Nanobody changes against a heavy-metal-associated domain

The nanobody covers a helix, a neighbouring strand and the loop between them on a heavy-metal-associated domain-containing protein from Croceimicrobium. This surface mixes nonpolar side chains with charged groups and exposed backbone. All structures and binding outcomes described here are computed, and none has been measured.

Target sequence: MQSLKFKSNIKCNGCIAKVGPELDALEGVKNWSVDLEDPNRIVSLDIEDIDVQTIKERVAKVGYSLEEI

Starting nanobody: QVQLVESGGGLVQAGGSLRLSCAASGSISSYNTMGWYRQAPGKERELVAAIFSKGGTLYADSVKGRFTISRDNAKNTVYLQMNSLKPEDTAVYYCNFKDYDPRGDDLEYYAYWGKGTPVTVSS

Predicted starting complex, target first:
Amino acid sequence: MQSLKFKSNIKCNGCIAKVGPELDALEGVKNWSVDLEDPNRIVSLDIEDIDVQTIKERVAKVGYSLEEI
Amino acid sequence: QVQLVESGGGLVQAGGSLRLSCAASGSISSYNTMGWYRQAPGKERELVAAIFSKGGTLYADSVKGRFTISRDNAKNTVYLQMNSLKPEDTAVYYCNFKDYDPRGDDLEYYAYWGKGTPVTVSS
């Protein structure tokens, strides 16, 4: 299991409400959180057997971006 | 096809605490979001907190730092720990359950609501 952090443009609860179900639906994503209090809106993921590009594409589908740190 | 049973509401003094529970039963997928909304008299129902199946949470600004949402997936139960209660927290609190269909490109869901549990915070 690999823990990764991303900068994001996720700004609000409504944004999390759109992104959250997409992250939940990815089998390779095991746990996630978003720190809205961080200026960079840090997204933390625990992943296994999934590449980062797949995650970024799924999040982009609902209008948000992730930049791996 | 999903039933929600809320408990834990009541009357409490300002500064006090309550813990709300909501148990979901019936045909439940593993891809679901549980949450709490509240409605005070004469106001619109508002989101209080939500918890996603893989751990993400969100909170209304008015309750951050005071309320904590958690879930027990084995029991399909969501909890809301409400600390440092204020009179403005007085409302009927509703359990919400969004059951997602993971198939297909668009995530569609059915939403279910509890009957509501009244919370009164006296000064």
């Amino acid at each position: 299991m690999q823990s990764l952090k991303f900068k994001s443009n996720i700004k609000c609860n409504g944004c999390i409400a759109k992104v959250g179900p997409e992250l939940d639906a990815l089998e390779g994503v095991k746990n996630w959180s978003v720190d809205l209090e961080d200026p960079n809106r840090i997204v933390s993921l625990d992943i296994e057997d999934i590449d980062v590009q797949t995650i970024k594409e799924r999040v982009a589908k609902v209008g948000y971006s992730l930049e791996e740190i | 096809q999903v039933q929600l049973v809320e408990s834990g509401g009541g009357l409490v003094q300002a500064g006090g605490s309550l813990r709300l529970s909501c148990a979901a039963s019936g045909s439940i997928s593993s891809y679901n979001t549980m949450g709490w909304y509240r409605q005070a008299p004469g106001k619109e129902r508002e989101l209080v907190a939500a918890i996603f199946s893989k751990g993400g949470t969100l909170y209304a600004d008015s309750v951050k730092g005071r309320f904590t949402i958690s879930r027990d997936n084995a029991k399909n139960t969501v909890y809301l720990q409400m600390n440092s209660l204020k009179p403005e927290d007085t409302a009927v609190y509703y359990c919400n359950f969004k059951d997602y269909d993971p198939r297909g490109d668009d995530l569609e869901y059915y939403a279910y609501w509890g009957k509501g549990t009244p919370v009164t915070v006296s000064s």

Residues are numbered sequentially along each chain, not by an antibody scheme. Every change is in the binder, and each candidate is built from and compared with the running best, initially the starting nanobody.

What does G55->F do in CDR2?

Prediction: The effect is strongly negative. Glycine only grazes target N31 and W32, whereas phenylalanine lies against target W32 and S33. Binder Y109 replaces Y100 against target P21, but binder G56 loses its backbone hydrogen bond to target W32, and binder K64 its salt bridge to target E37. Fitting the ring in probably disturbs the loop.

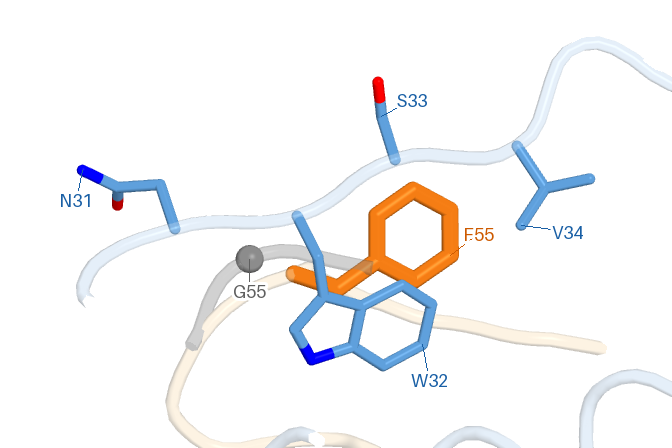
G55->F beside target N31, W32 and S33, with the old side chain gray, the new one orange and target residues blue. In every panel, a dashed line is a polar contact in that particular model; only those that persist from model to model count as bonds in the text.

How does F52->W, also in CDR2, fare?

Prediction: The effect is negative. Binder F52 rests against a largely nonpolar patch formed by target I16, G20, P21 and W32. Tryptophan keeps those contacts and adds target A17 and D24. Touching more does not help here, perhaps because the larger ring fits less comfortably.

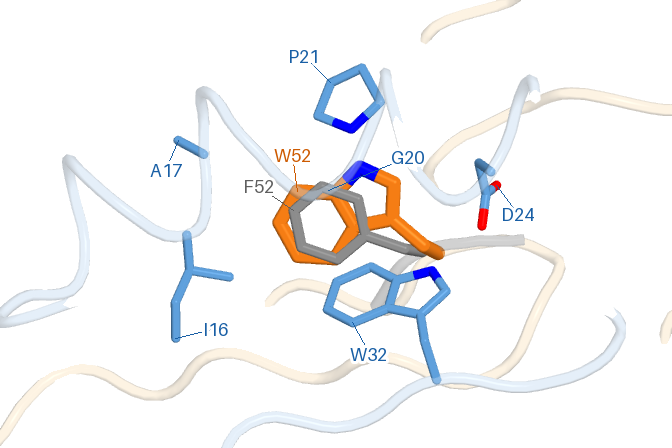
F52->W among target I16, A17, G20, P21, D24 and W32.

What follows from F52->T?

Prediction: A large negative effect follows, and the binder can no longer be placed reliably on the target. Threonine is short and partly polar, so it probably cannot span target I16, G20, P21 and W32 as the phenyl ring does.

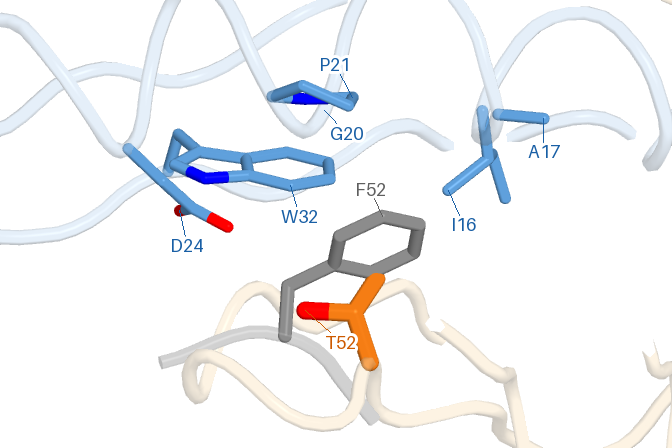
F52->T near target I16, G20, P21 and W32.

What happens with F52->T + S53->E + D105->P, spanning CDR2 and CDR3?

Prediction: The effect is strongly negative, with no dependable model of the complex. In the running best, binder S53 hydrogen-bonds to target D24, and the backbone of binder D105 to target K61. Glutamate might repel D24 and proline might reshape CDR3, but threonine at 52 already causes a large loss by itself.

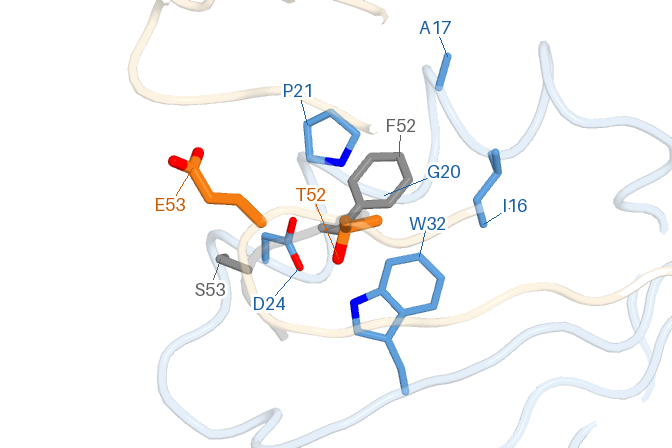
F52->T + S53->E with target I16, P21, D24 and W32.

How does S53->R compare with the running best?

Prediction: The effect is about neutral, and the change is not kept. Arginine retains the backbone hydrogen bond to target D24 but gives up the one from the serine hydroxyl. Binder F52 gains contact with D24, while binder D105 loses its bond to target K61 and binder L107 leaves target E22. A positive charge near the acidic D24 may offset these losses.

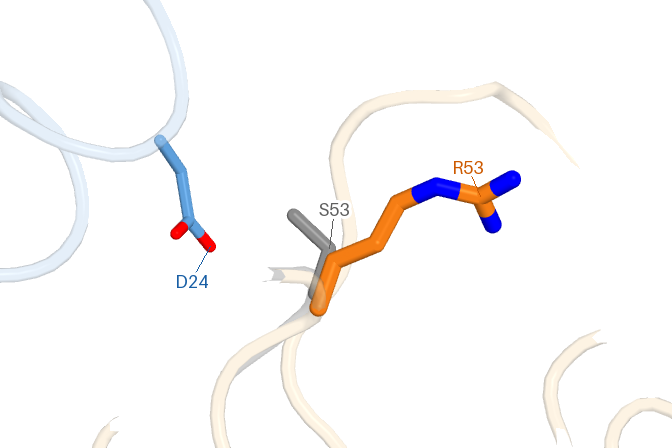
S53->R next to target D24.

What is the result of F52->H + Y59->H + D105->E?

Prediction: The result is strongly negative, and the binding position becomes uncertain. Binder Y59 and D105 use their backbones to bond to target N13 and K61, which other side chains could in principle preserve. That makes the more polar ring at 52 a plausible cause, although this candidate does not isolate it.

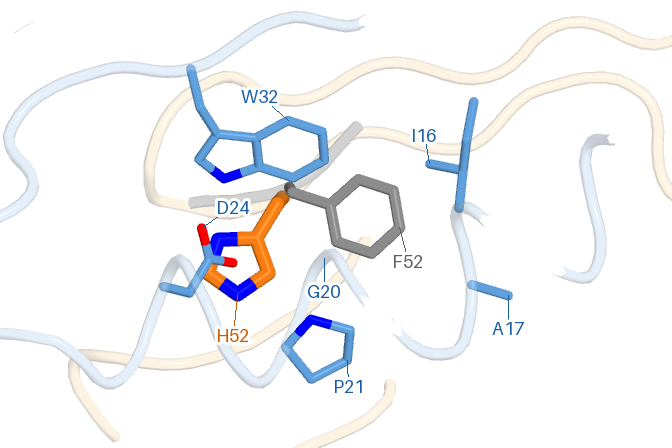
F52->H laid onto the earlier design's pose, near target I16, P21 and W32.

What does F52->P do?

Prediction: Its effect is large and negative, and no trustworthy arrangement emerges. Proline's ring closes onto its own backbone, so it is unlikely to reach across target I16, P21 and W32. It may also distort the start of CDR2.

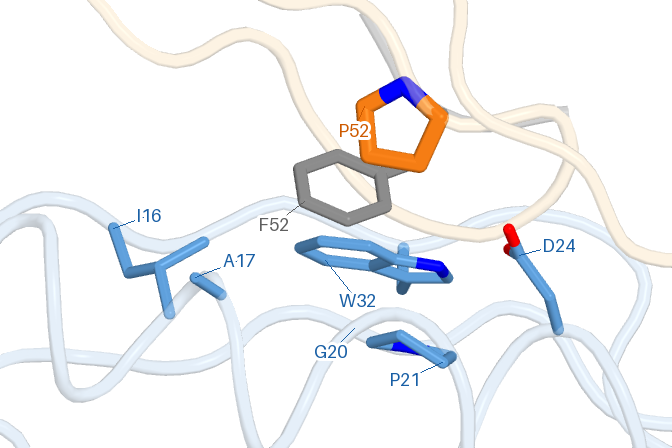
F52->P overlaid on the earlier design's pose, with target I16, G20, P21 and W32.

How does the design respond to F52->R?

Prediction: The response is strongly negative, leaving the new contacts unknown. Arginine has ample length, but it would bring a charge into the nonpolar patch around target I16 and W32, where shedding water is probably costly.

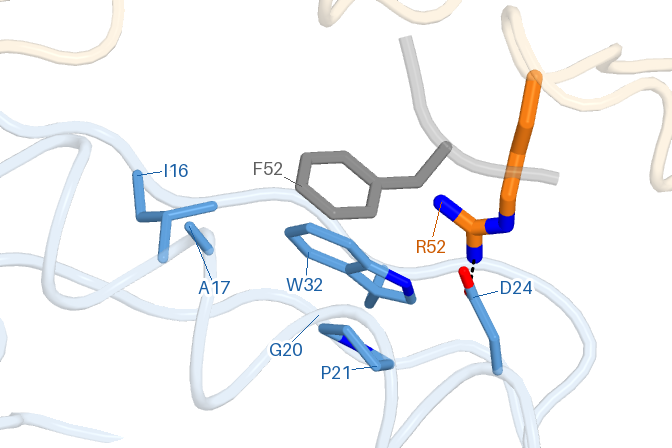
F52->R beside target I16, P21, D24 and W32.

What comes of S53->G + K54->Q in CDR2?

Prediction: The pair has a negative effect. Glycine loses the side-chain hydrogen bond to target D24. Glutamine keeps the bonds made by the binder's backbone, but loses lysine's bonds to the backbone of target D24, L26 and V29. Binder K64 also loses its salt bridge, while binder F52 gains target A17. Lysine's charged tip plausibly suits the carbonyls at the helix end, though the two changes cannot be separated.

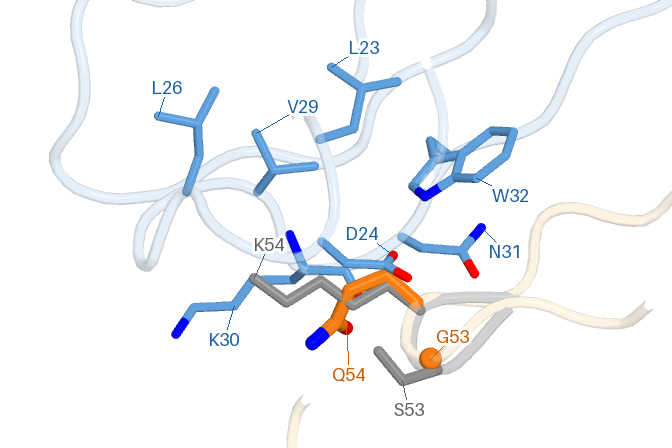
S53->G + K54->Q with target D24, L26, V29 and W32.

How does F52->L + S53->K turn out?

Prediction: It turns out strongly negative, without a settled position for the binder. Leucine is nonpolar but lacks the flat ring that meets target G20 and P21, and lysine removes the hydroxyl that bonds to target D24. Since another positive residue, arginine, is tolerated at 53, leucine is the likelier cause.

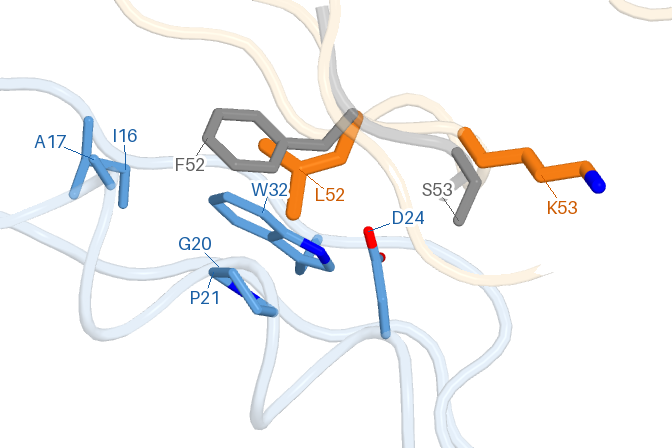
F52->L + S53->K near target G20, P21, D24 and W32.

What is the effect of F52->I?

Prediction: The effect is strongly negative, and the complex cannot be modelled with confidence. Isoleucine is hydrophobic, yet shorter than phenylalanine and branched near the backbone. The patch between target I16 and W32 appears to select for shape as well as nonpolar character.

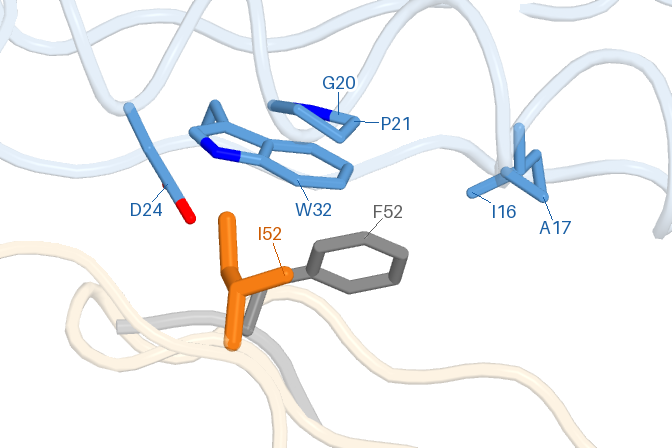
F52->I placed on the earlier design's pose, among target I16, G20, P21 and W32.

What happens when G56->E + L107->F alters CDR2 and CDR3 together?

Prediction: A large negative effect results, with no reliable placement. In the running best, binder G56 shares a backbone hydrogen bond with target W32, and binder L107 sits against target P21, E22 and A25. Glutamate may put charge in an unsuitable spot, or phenylalanine may crowd the helix. Either or both could be responsible.

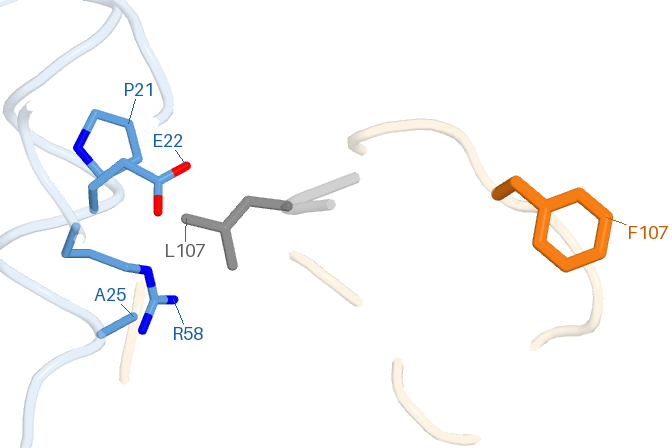
L107->F laid onto the earlier design's pose, beside target P21, E22, A25 and R58.

How does Y31->N in CDR1 fare?

Prediction: The effect is positive, and this candidate becomes the running best. Tyrosine touches target D24 and A25, while asparagine touches only D24. The contacts do not explain the gain, although a smaller polar residue may be easier to accommodate beside that acidic side chain.

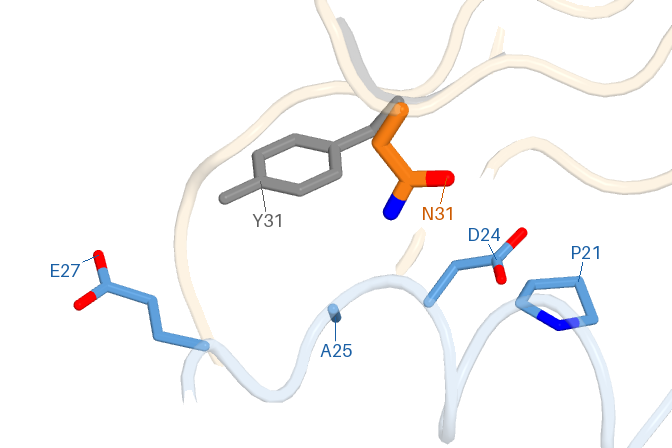
Y31->N near target P21, D24 and A25.

What does N31->Y + S53->R + D101->P do?

Prediction: The combined effect is negative, so binder N31 stays. Tyrosine regains target A25, and arginine loses serine's side-chain bond to target D24. Binder position 101 in CDR3 has no lasting target contact as either residue. Undoing the favorable change at 31 probably contributes, though proline could also act through loop shape.

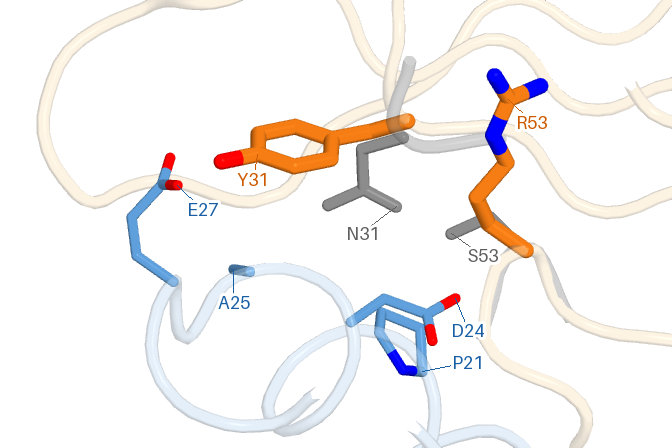
N31->Y + S53->R with target P21, D24 and A25.

What is the effect of F52->R with binder N31 in place?

Prediction: It is again strongly negative, and the binder finds no convincing position. In this running best, phenylalanine contacts target A17 as well as I16, G20, P21 and W32. The altered CDR1 apparently does not make that patch receptive to arginine.

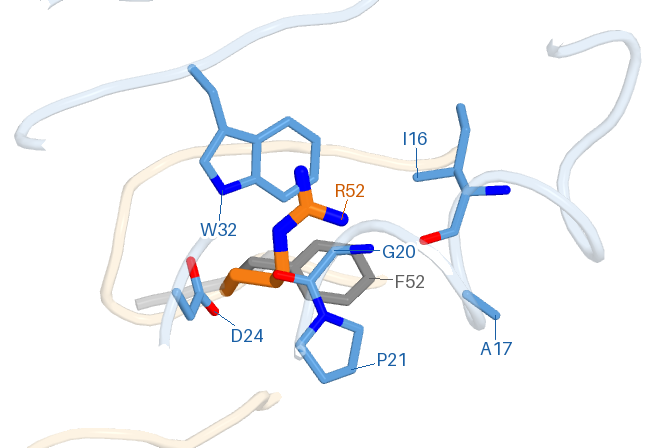
F52->R overlaid on the earlier design's pose, with target I16, A17, P21 and W32.

What comes of S53->R + G56->Y + D105->W?

Prediction: The effect is positive, and all three changes enter the running best. Tyrosine trades glycine's backbone bond to target W32 for contact with target I16, W32, S33 and V34, plus a hydrogen bond to the V34 backbone. Arginine lies against target D24, keeping the backbone bond but not serine's side-chain bond. Tryptophan only brushes target K61, losing the hydrogen bond there.

Binder K54 also shifts, gaining a bond to the backbone of target L23 and resting against W32, while losing its packing with target V29 and K30 and its backbone bond to W32. Tyrosine's coverage of the strand is an attractive explanation for the gain, but no candidate tests it alone.

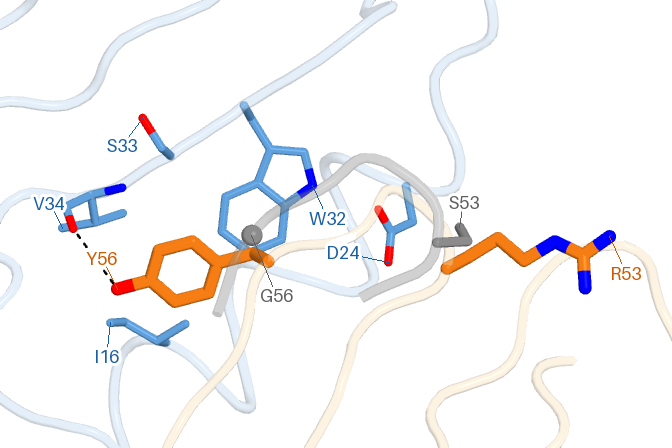
S53->R + G56->Y with target I16, D24, W32, S33 and V34.

How does W105->D + Y109->E in CDR3 compare?

Prediction: The pair has a positive effect and is carried forward. Restoring aspartate replaces a glancing contact with the backbone hydrogen bond to target K61, and its negative charge may suit that lysine. Binder position 109 makes no persistent target contact before or after. The recovered bond may account for the gain, but an indirect contribution from glutamate remains possible.

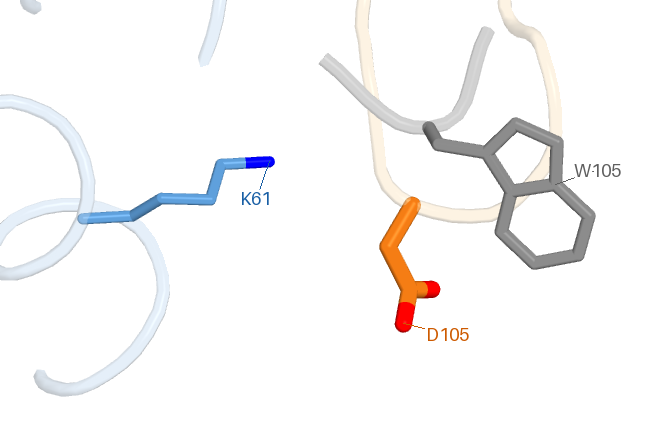
W105->D next to target K61.

This last candidate is the best overall. It differs from the start by Y31->N + S53->R + G56->Y + Y109->E, whose combined predicted effect is large and positive, and its interface is modelled with confidence.

Final nanobody: QVQLVESGGGLVQAGGSLRLSCAASGSISSNNTMGWYRQAPGKERELVAAIFRKGYTLYADSVKGRFTISRDNAKNTVYLQMNSLKPEDTAVYYCNFKDYDPRGDDLEEYAYWGKGTPVTVSS

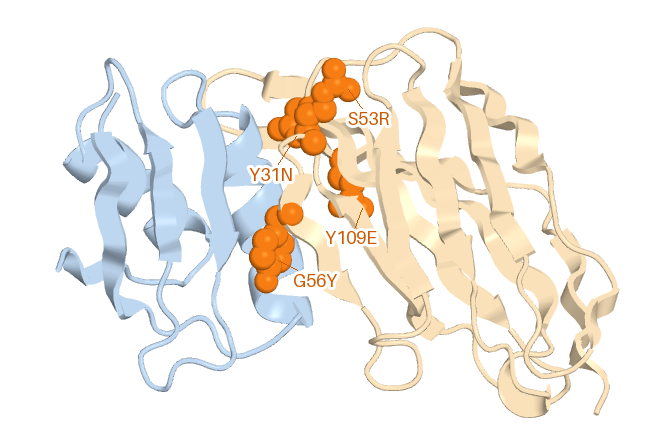
The final complex, with the target pale blue, the binder pale orange and side chains that differ from the start as orange spheres.

The predictions favor an interface centred on CDR2, with phenylalanine at binder position 52 against target I16, A17, G20, P21 and W32. Tryptophan there is worse, and every candidate with a smaller, more polar or charged replacement is far worse. They also favor keeping binder K54, which bonds to the backbone of target L23, D24, L26 and V29, and placing tyrosine at 56 along the target strand, although both preferences rest on combined changes. Binder position 53 accepts serine or arginine, with its backbone bonded to target D24 either way.

Around this core, the predictions favor asparagine over tyrosine at binder position 31, where it touches target D24 and, in the final model, bonds to the backbone of target P21. Binder L58, Y100 and L107 supply nonpolar contact along the helix, while the backbones of binder Y59 and D105 bond to target N13 and K61. Binder D105 and E109 are favored as a pair. The changes to avoid are replacing binder F52, putting a bulky ring in place of G55, and combining S53->G + K54->Q or G56->E + L107->F.